Side-chain substitutions in a minibinder against a galactitol-specific PTS IIB component

The target was the PTS system galactitol-specific IIB component from Pectinatus.

Target sequence: MTYRLLAICGSGIATSTVAAEKCKKLLTEKGLDIEILECNATDIASKLATFHPHVVVPTTTVSDSLLGGVKRFSGLPFITGIGTEQVINDIADYLKTISE

Starting minibinder sequence: PLSKRKLRRFYRDIVRLRAQGDYEEILRVLENNMELFERVLVVIQAIIEEGEEGVTEADFTNGDLFIRIMLRAIRRLLN

Backbone model:
Amino acid sequence: MTYRLLAICGSGIATSTVAAEKCKKLLTEKGLDIEILECNATDIASKLATFHPHVVVPTTTVSDSLLGGVKRFSGLPFITGIGTEQVINDIADYLKTISE
Amino acid sequence: PLSKRKLRRFYRDIVRLRAQGDYEEILRVLENNMELFERVLVVIQAIIEEGEEGVTEADFTNGDLFIRIMLRAIRRLLN
């Protein structure tokens, strides 16, 4: 199964790219098939409606109401190097619960 | 606009939490102060691009290194 993740950034576009690259690499190493897109916070509604992500990974402030119930995992561990293993394990565990 | 009073409090909190080894709480402080942190990230990126101390983005697999560079970035903003 291919899992869809949406990385969300504010004005710092490089932060979502770094988070997306690390997130995809680490989840792929766990044997998960990952498709990931990036967007700015202003494009969230559009991407939710067209990409239908299973998970969002924000590196900026995003209101829960904007996410439409899509599961959120902070992207900050991927930028800081703090708690990276934990967030990857949490994402992988969640994705396995929503398998086909 | 960036408040130097808020930035000094942010700095002190991170220093205290680092000394306590409470890296998980540092992450929560960043999440609760995202606007301020985003301003600090711009300076962190500049430090990396300048090549000071030989730091690259790949080095941020070590959370303590990230915190050290972040504290330096905050000091730069306070000056």
């Amino acid at each position: 199964m291919t899992y869809r993740l949406l990385a969300i950034c504010g004005s710092g576009i490089a932060t979502s790219t770094v988070a997306a690259e690390k997130c995809k690499k680490l989840l792929t190493e766990k044997g998960l098939d990952i498709e990931i897109l990036e967007c700015n916070a202003t494009d969230i509604a559009s991407k939710l409606a067209t990409f239908h992500p299973h998970v969002v990974v924000p590196t900026t402030t995003v209101s829960d109401s904007l996410l439409g119930g899509v599961k959120r995992f902070s992207g900050l561990p991927f930028i800081t190097g703090i708690g990276t293993e934990q967030v990857i394990n949490d994402i992988a565990d969640y994705l396995k619960t929503i398998s086909e | 606009p960036l408040s130097k009073r808020k930035l000094r409090r942010f700095y002190r909190d991170i220093v205290r939490l680092r000394a306590q080894g409470d890296y998980e709480e540092i992450l929560r402080v960043l999440e609760n102060n995202m606007e301020l942190f985003e301003r600090v990230l711009v300076v962190i990126q500049a430090i990396i691009e300048e090549g000071e101390e030989g730091v690259t983005e790949a080095d941020f697999t070590n959370g303590d290194l990230f915190i050290r560079i972040m504290l330096r970035a905050i000091r730069r903003l306070l000056n």

None of the structures or effects described here was determined by experiment; all are model-based predictions.

The first variant, F66L, was predicted to be severely impaired in binding. In the starting design, F66 in the binder's fourth helix lay against target residues I79 and T80, whereas with leucine the binder could not be placed reliably on the target. Leucine is also hydrophobic, so the loss suggested that this site depended on the size or flat shape of the phenyl ring.

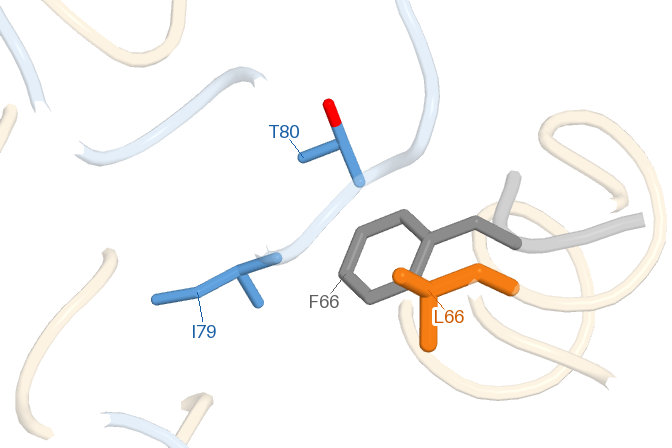
F66L beside target I79 and T80, with the old side chain in gray, the new one in orange and the target's residues in blue. Here and below, any dashes link polar atoms that lie close in one sampled model; some don't hold up in repeat predictions, and the text doesn't count them.

For Y23K+F37Y+E38M, the model indicated greatly weakened binding. In the binder's third helix, F37 had rested on target L76 and E38 had hydrogen-bonded to target T60, while Y23 in the second helix only grazed target I82. The variant gave no dependable complex. Methionine could not replace the carboxylate's hydrogen bond, and tyrosine brought a hydroxyl to a nonpolar contact, but the three effects could not be separated.

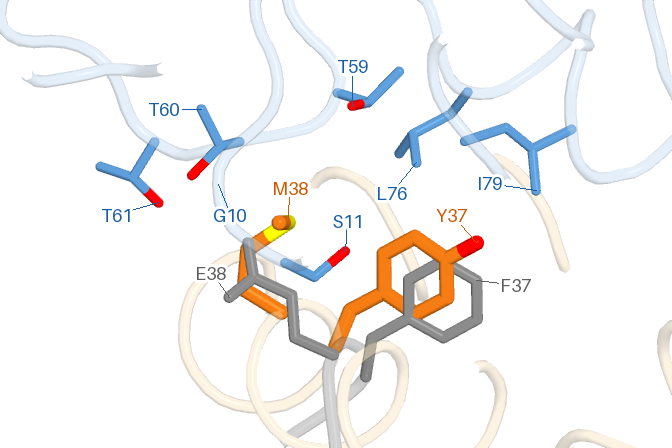
E38M and F37Y, shown with target residues including T59, T60, T61 and L76.

After I67L, predicted affinity held. Leucine in the fourth helix met target I82 as isoleucine had, and binder V42 gained a contact with target I13. Position 67 apparently accepted either branching pattern, but with no clear gain the starting design remained the parent sequence.

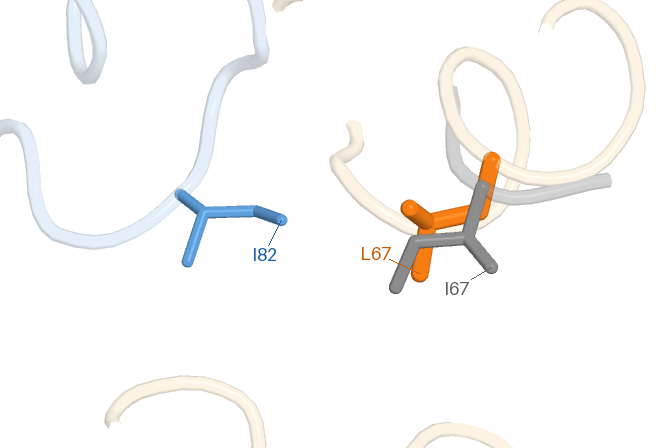
I67L beside target I82.

With L27D in place, binding was expected to be far weaker than for the parent sequence. L27, in the second helix, had covered target L76 and P77, and the aspartate variant had no well-defined bound position. A carboxylate is costly to remove from water, and these nonpolar side chains probably offered it nothing in return.

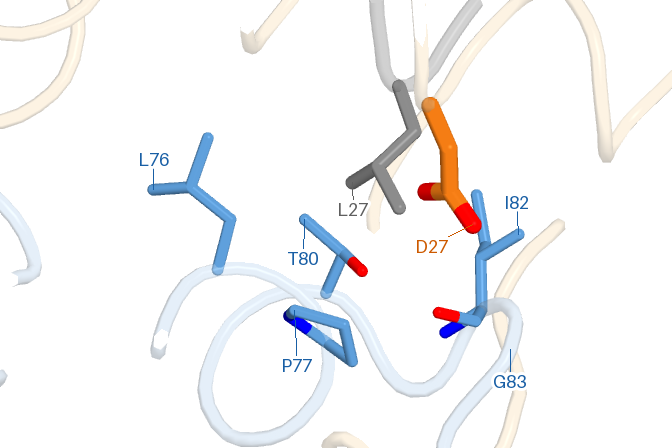
L27D among target L76, P77, T80, I82 and G83.

The L27Y variant was computed to be badly impaired as well. The leucine contacts with target L76 and P77 again gave way to an uncertain placement of the binder. Tyrosine has ample nonpolar surface, so its bulk, rigidity or hydroxyl was the likely obstacle. With the aspartate result, this pointed to a preference for an aliphatic side chain.

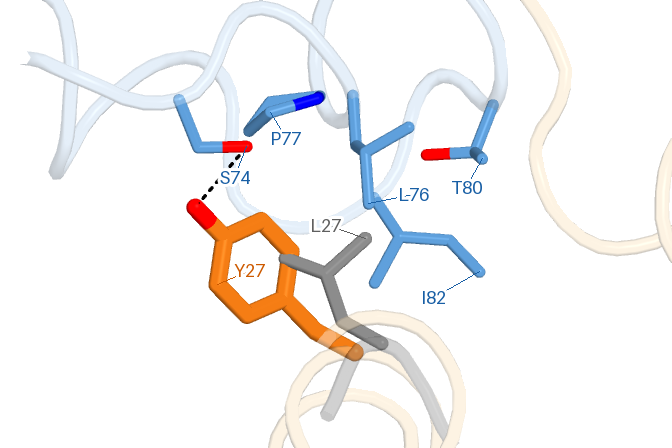
L27Y among target S74, L76, P77, T80 and I82.

Modelling of E38Q+F60S+F66V gave much poorer binding, with no trustworthy arrangement of the two chains. In the parent sequence, E38 hydrogen-bonded to target T60, loop residue F60 made a backbone-to-backbone hydrogen bond with target G81, and F66 covered target I79 and T80. Given the leucine result, the still smaller valine at 66 might have sufficed for the loss, so little could be concluded about the other two substitutions.

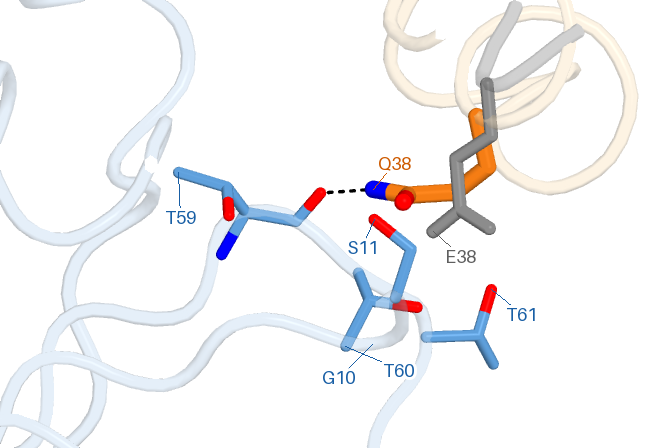
E38Q near target G10, S11, T59, T60 and T61.

As a result of L27A+E31P+E57G, predicted affinity decreased. Alanine at 27 touched target I82 in place of L76 and P77. Proline at 31 kept the contact with target L76 but lacked the glutamate's hydrogen bond to target S74, and may also have strained the second helix. Loop residue 57, formerly only brushing target V18 and K22, formed a backbone hydrogen bond to K22, which evidently did not offset the other changes.

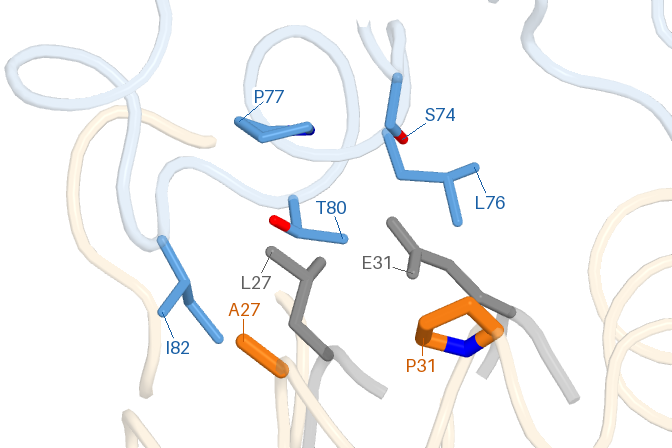
L27A and E31P with target S74, L76, P77, T80 and I82.

With Y23L+L30Y+F60L, modelled binding was weaker than for the parent sequence. L23 and Y30, in the second helix, settled against target I82 and T80, respectively, where their predecessors had made only glancing contact. L60 met target T15 but no longer made the backbone hydrogen bond to target G81. Elsewhere, binder I26, F37 and T61 gained contacts with target I82, T80 and K22, in that order. A rearranged loop may have outweighed the added packing, although no substitution was isolated.

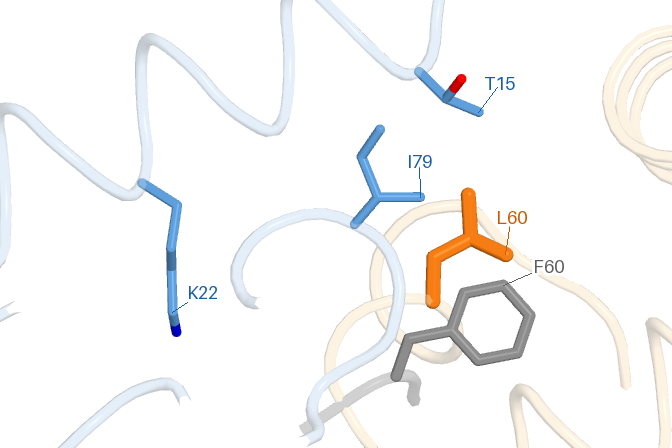
F60L with target T15, K22 and I79.

In predicted binding, the E31I+N62T+F66Y variant was heavily impaired. Isoleucine at 31 lost the hydrogen bond to target S74 and scarcely reached L76. Loop residue 62 exchanged a faint contact with target T80 for one with G81, and Y66 still lay on target I79 and T80. The lost hydrogen bond or a partly buried tyrosine hydroxyl could have contributed, but the contacts did not fully explain so large a drop.

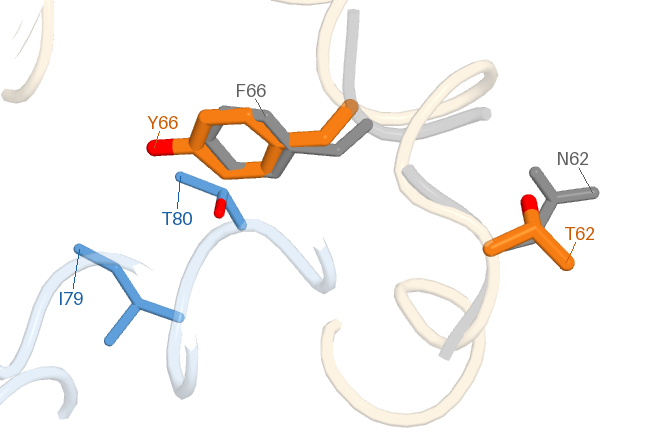
F66Y and N62T, shown with target I79 and T80.

The prediction for L30I+F37Y+F60I was a steep loss of binding, and the complex could not be modelled with confidence. Binder L30 had been marginal to target L76 and T80, F37 had leaned on L76, and the F60 backbone had bonded to G81. Both variants containing F37Y had thus fared very poorly, though never with that substitution alone. The β-branched isoleucines might also have disturbed the helix at 30 or the loop at 60.

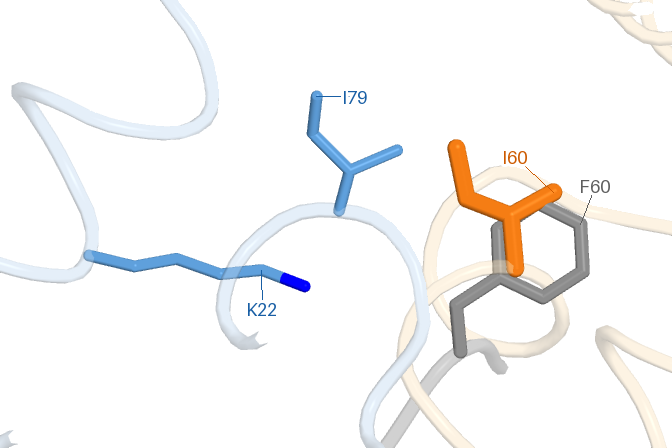
F60I with target K22 and I79, the variant being overlaid on the parent sequence's bound position.

Following L41K+F60D+F66P, computed affinity fell sharply, and no credible binding mode emerged. Lysine put a charge at a third-helix position that had lightly touched target T15 and I79, and aspartate put another at the loop position bonded to target G81. Proline removed the ring that covered target I79 and T80 and probably distorted the fourth helix. Any of the three could have been responsible.

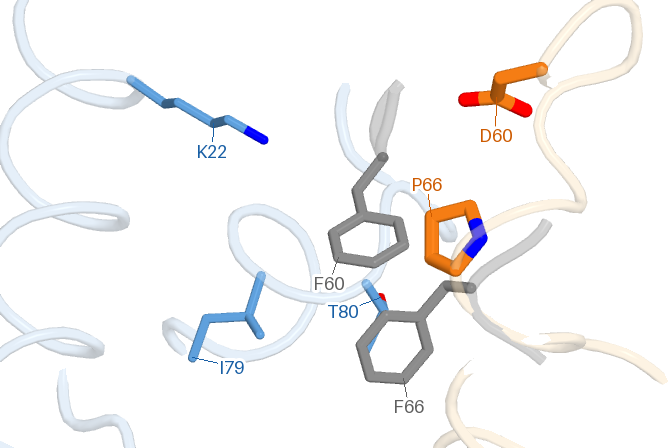
F66P and F60D with target K22, I79 and T80, the variant being superimposed on the parent sequence's bound position.

With I26V+F37S+E38I in place, binding was predicted to be weaker than for the parent sequence. Position 26 stayed at the fringe of target I82. Serine at 37 gave up the contact with target L76, and isoleucine at 38 touched target T60 without hydrogen-bonding to it. Binder E31 and F66 also lost their contacts with target L76 and I79, respectively, which suggested that the changes had loosened the surrounding interface.

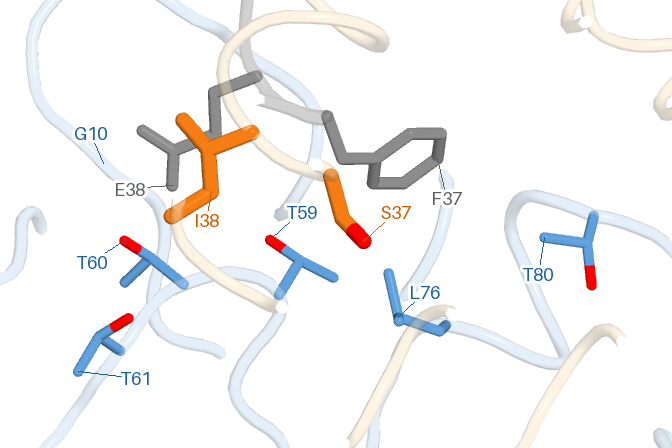
E38I and F37S with target residues including T60, L76 and T80.

The Y23Q+E38R+E57D variant was essentially unchanged in modelled binding. R38 lost the hydrogen bond to target T60 and only skimmed I13 and T60, while D57 had no persistent partner. On the other side of the balance, Q23 came to rest on target I82 and binder D59 formed a salt bridge with target K22. The T60 bond therefore appeared dispensable, at least alongside these gains.

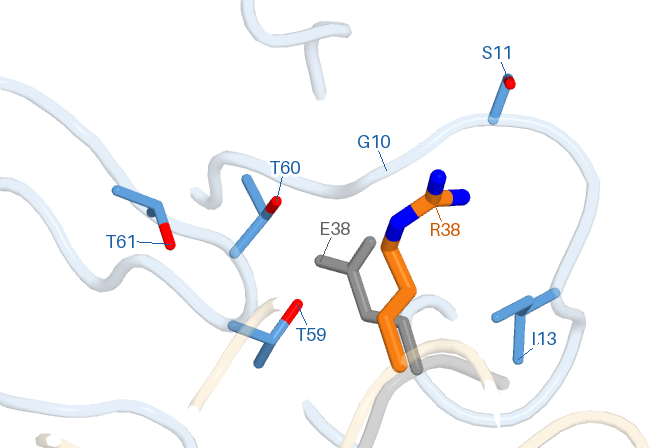
E38R with target residues including I13, T59, T60 and T61.

For Y23L+L27M+E31Q, the model returned binding much like that of the parent sequence. Methionine at 27 retained target L76 and P77 and extended to T80 and I82, consistent with a site suited to flexible aliphatic chains. L23 also lay against I82, whereas Q31 lost the hydrogen bond to target S74 and most of its contact with L76. Gains and losses may have cancelled, and the starting design was still the parent sequence.

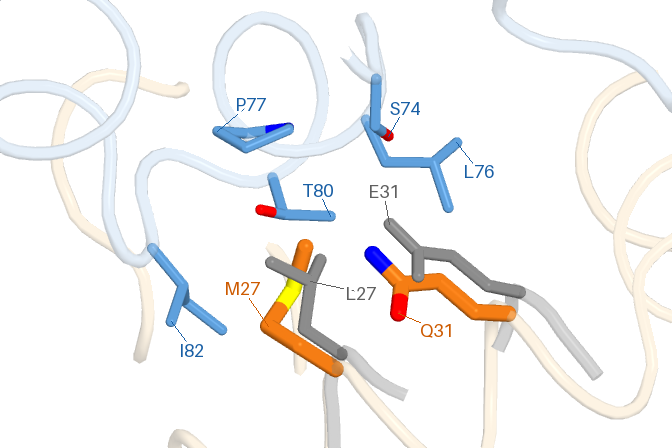
L27M and E31Q with target S74, L76, P77, T80 and I82.

As a result of Q45D, predicted affinity increased. The glutamine, in the third helix, had made no lasting contact with the target. Aspartate fitted against target I13 and A14 and hydrogen-bonded to the backbone of A14 and T15 and to the T15 side chain. These residues lie where a glycine-containing loop enters a helix, a setting in which free backbone NH groups commonly welcome an anion, and this probably explained the gain. Binder L41 and E57 also gained contacts with target I79 and T15, respectively. This variant became the parent sequence.

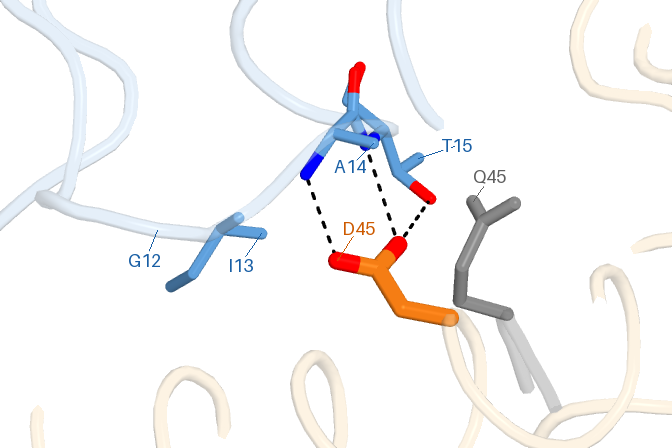
Q45D beside target G12, I13, A14 and T15.

With Y23F+E31T+I48T added, binding was expected to be weaker than for the new parent sequence. F23 kept the contact with target I82, and position 48 remained unengaged, but T31 lost the hydrogen bond to target S74 and nearly all contact with L76. Although binder E57 gained a hydrogen bond to target T15, L41 parted from target I13, and D45 lost its packing against A14 and its bond to the T15 backbone. The shorter side chain at 31 may have let the binder shift.

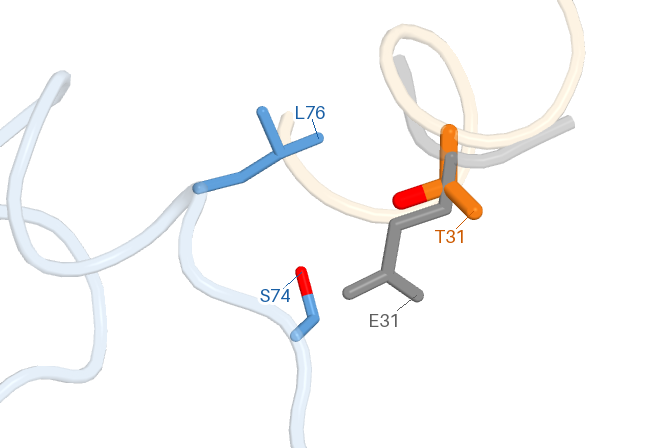
E31T beside target S74 and L76.

The D45E+I48L+T61Q variant was predicted to be impaired. Glutamate at 45 touched target G12 and T15 and still hydrogen-bonded to the T15 side chain, but the backbone bonds to A14 and T15 were gone. L48 found no steady partner, and Q61 only brushed target K22 and G81. Binder E57 traded its backbone bond with K22 for a hydrogen bond to T15, and L41 left target I13. Since the charge at 45 was conserved, the extra methylene seemed the likeliest cause, though it was not tested alone.

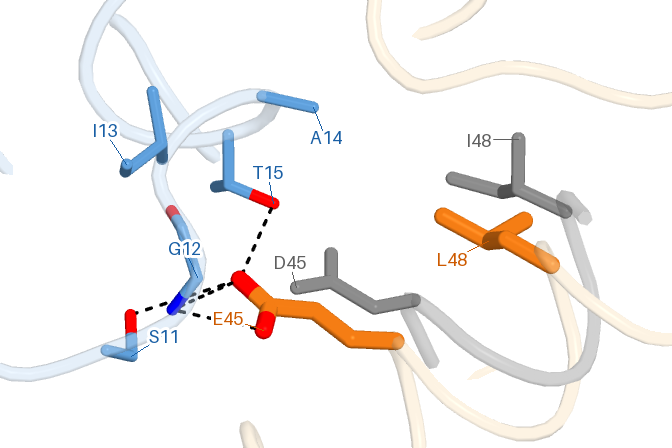
D45E and I48L, shown with target S11, G12, I13, A14 and T15.

Modelling of P1S+V42K+E57P gave improved binding. Residue 1 stayed clear of the interface. Lysine at 42 lay against target I13, which valine had hardly reached, presumably using the nonpolar stem of its side chain. Proline at 57 preserved the glutamate's contacts with target T15 and V18 and its backbone hydrogen bond to K22. Binder E38 gained a contact with I13 and lost a bond to the backbone of target T61. No single substitution could be credited, and all three passed into the parent sequence.

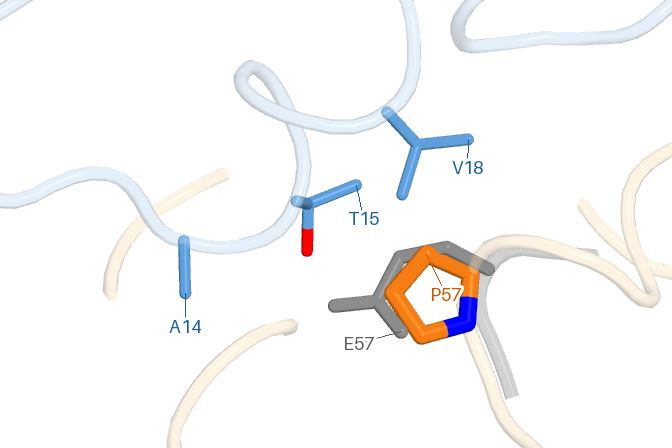
E57P beside target A14, T15 and V18.

After P57A, computed affinity stayed about level. Alanine maintained the contacts with target T15 and V18, although the backbone bond to K22 disappeared, as did the contact between binder I67 and target I82. Neither the proline ring nor that bond seemed essential, so loop stiffening was an unlikely explanation for the preceding gain. The parent sequence kept its proline.

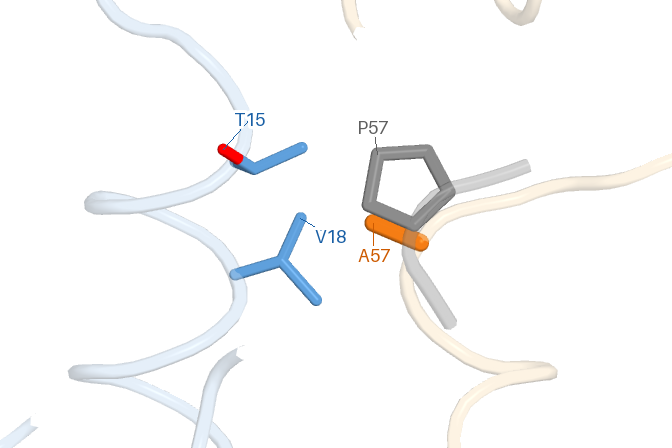
P57A beside target T15 and V18.

The best design overall therefore carried P1S+V42K+Q45D+E57P. It was predicted to bind far better than the starting design, and its interface was modelled with confidence.

Final minibinder sequence: SLSKRKLRRFYRDIVRLRAQGDYEEILRVLENNMELFERVLKVIDAIIEEGEEGVTPADFTNGDLFIRIMLRAIRRLLN

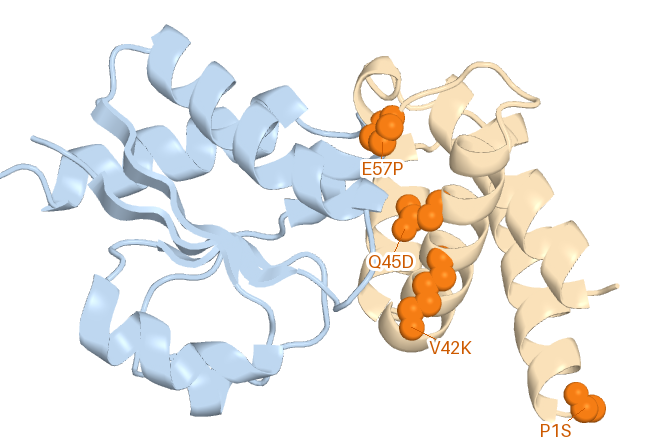
The final complex, with the target in pale blue, the binder in pale orange and the side chains that differ from the start as orange spheres.

The predictions favored a binder that covered the target's largely nonpolar patch of L76, P77, I79, T80 and I82 with closely fitting side chains. This meant phenylalanine at binder position 66, leucine or possibly methionine at 27, and isoleucine or leucine at 67. Leucine at 66 and aspartate or tyrosine at 27 were each very costly on their own. Binder M34, which was never varied, F37 and L41 completed the nonpolar face. Every variant that replaced F37 or F60 fared worse, always with other substitutions present, so both were best retained. In the final complex, the F60 backbone bonded to target K22 rather than G81.

Among polar contacts, the predictions most clearly favored aspartate at binder position 45, set against the backbone of target A14 and T15, in preference to glutamine and probably glutamate. Glutamates at 31 and 38 supplied hydrogen bonds to target S74 and T60. Variants with glutamine at 31 or arginine at 38 could hold level, whereas those with shorter or nonpolar replacements did not. Lysine at 42 was compatible with target I13, and either proline or alanine at 57 served against target T15 and V18. The main things to avoid were charge or ill-fitting shapes on the nonpolar patch and loss of the short carboxylate at 45.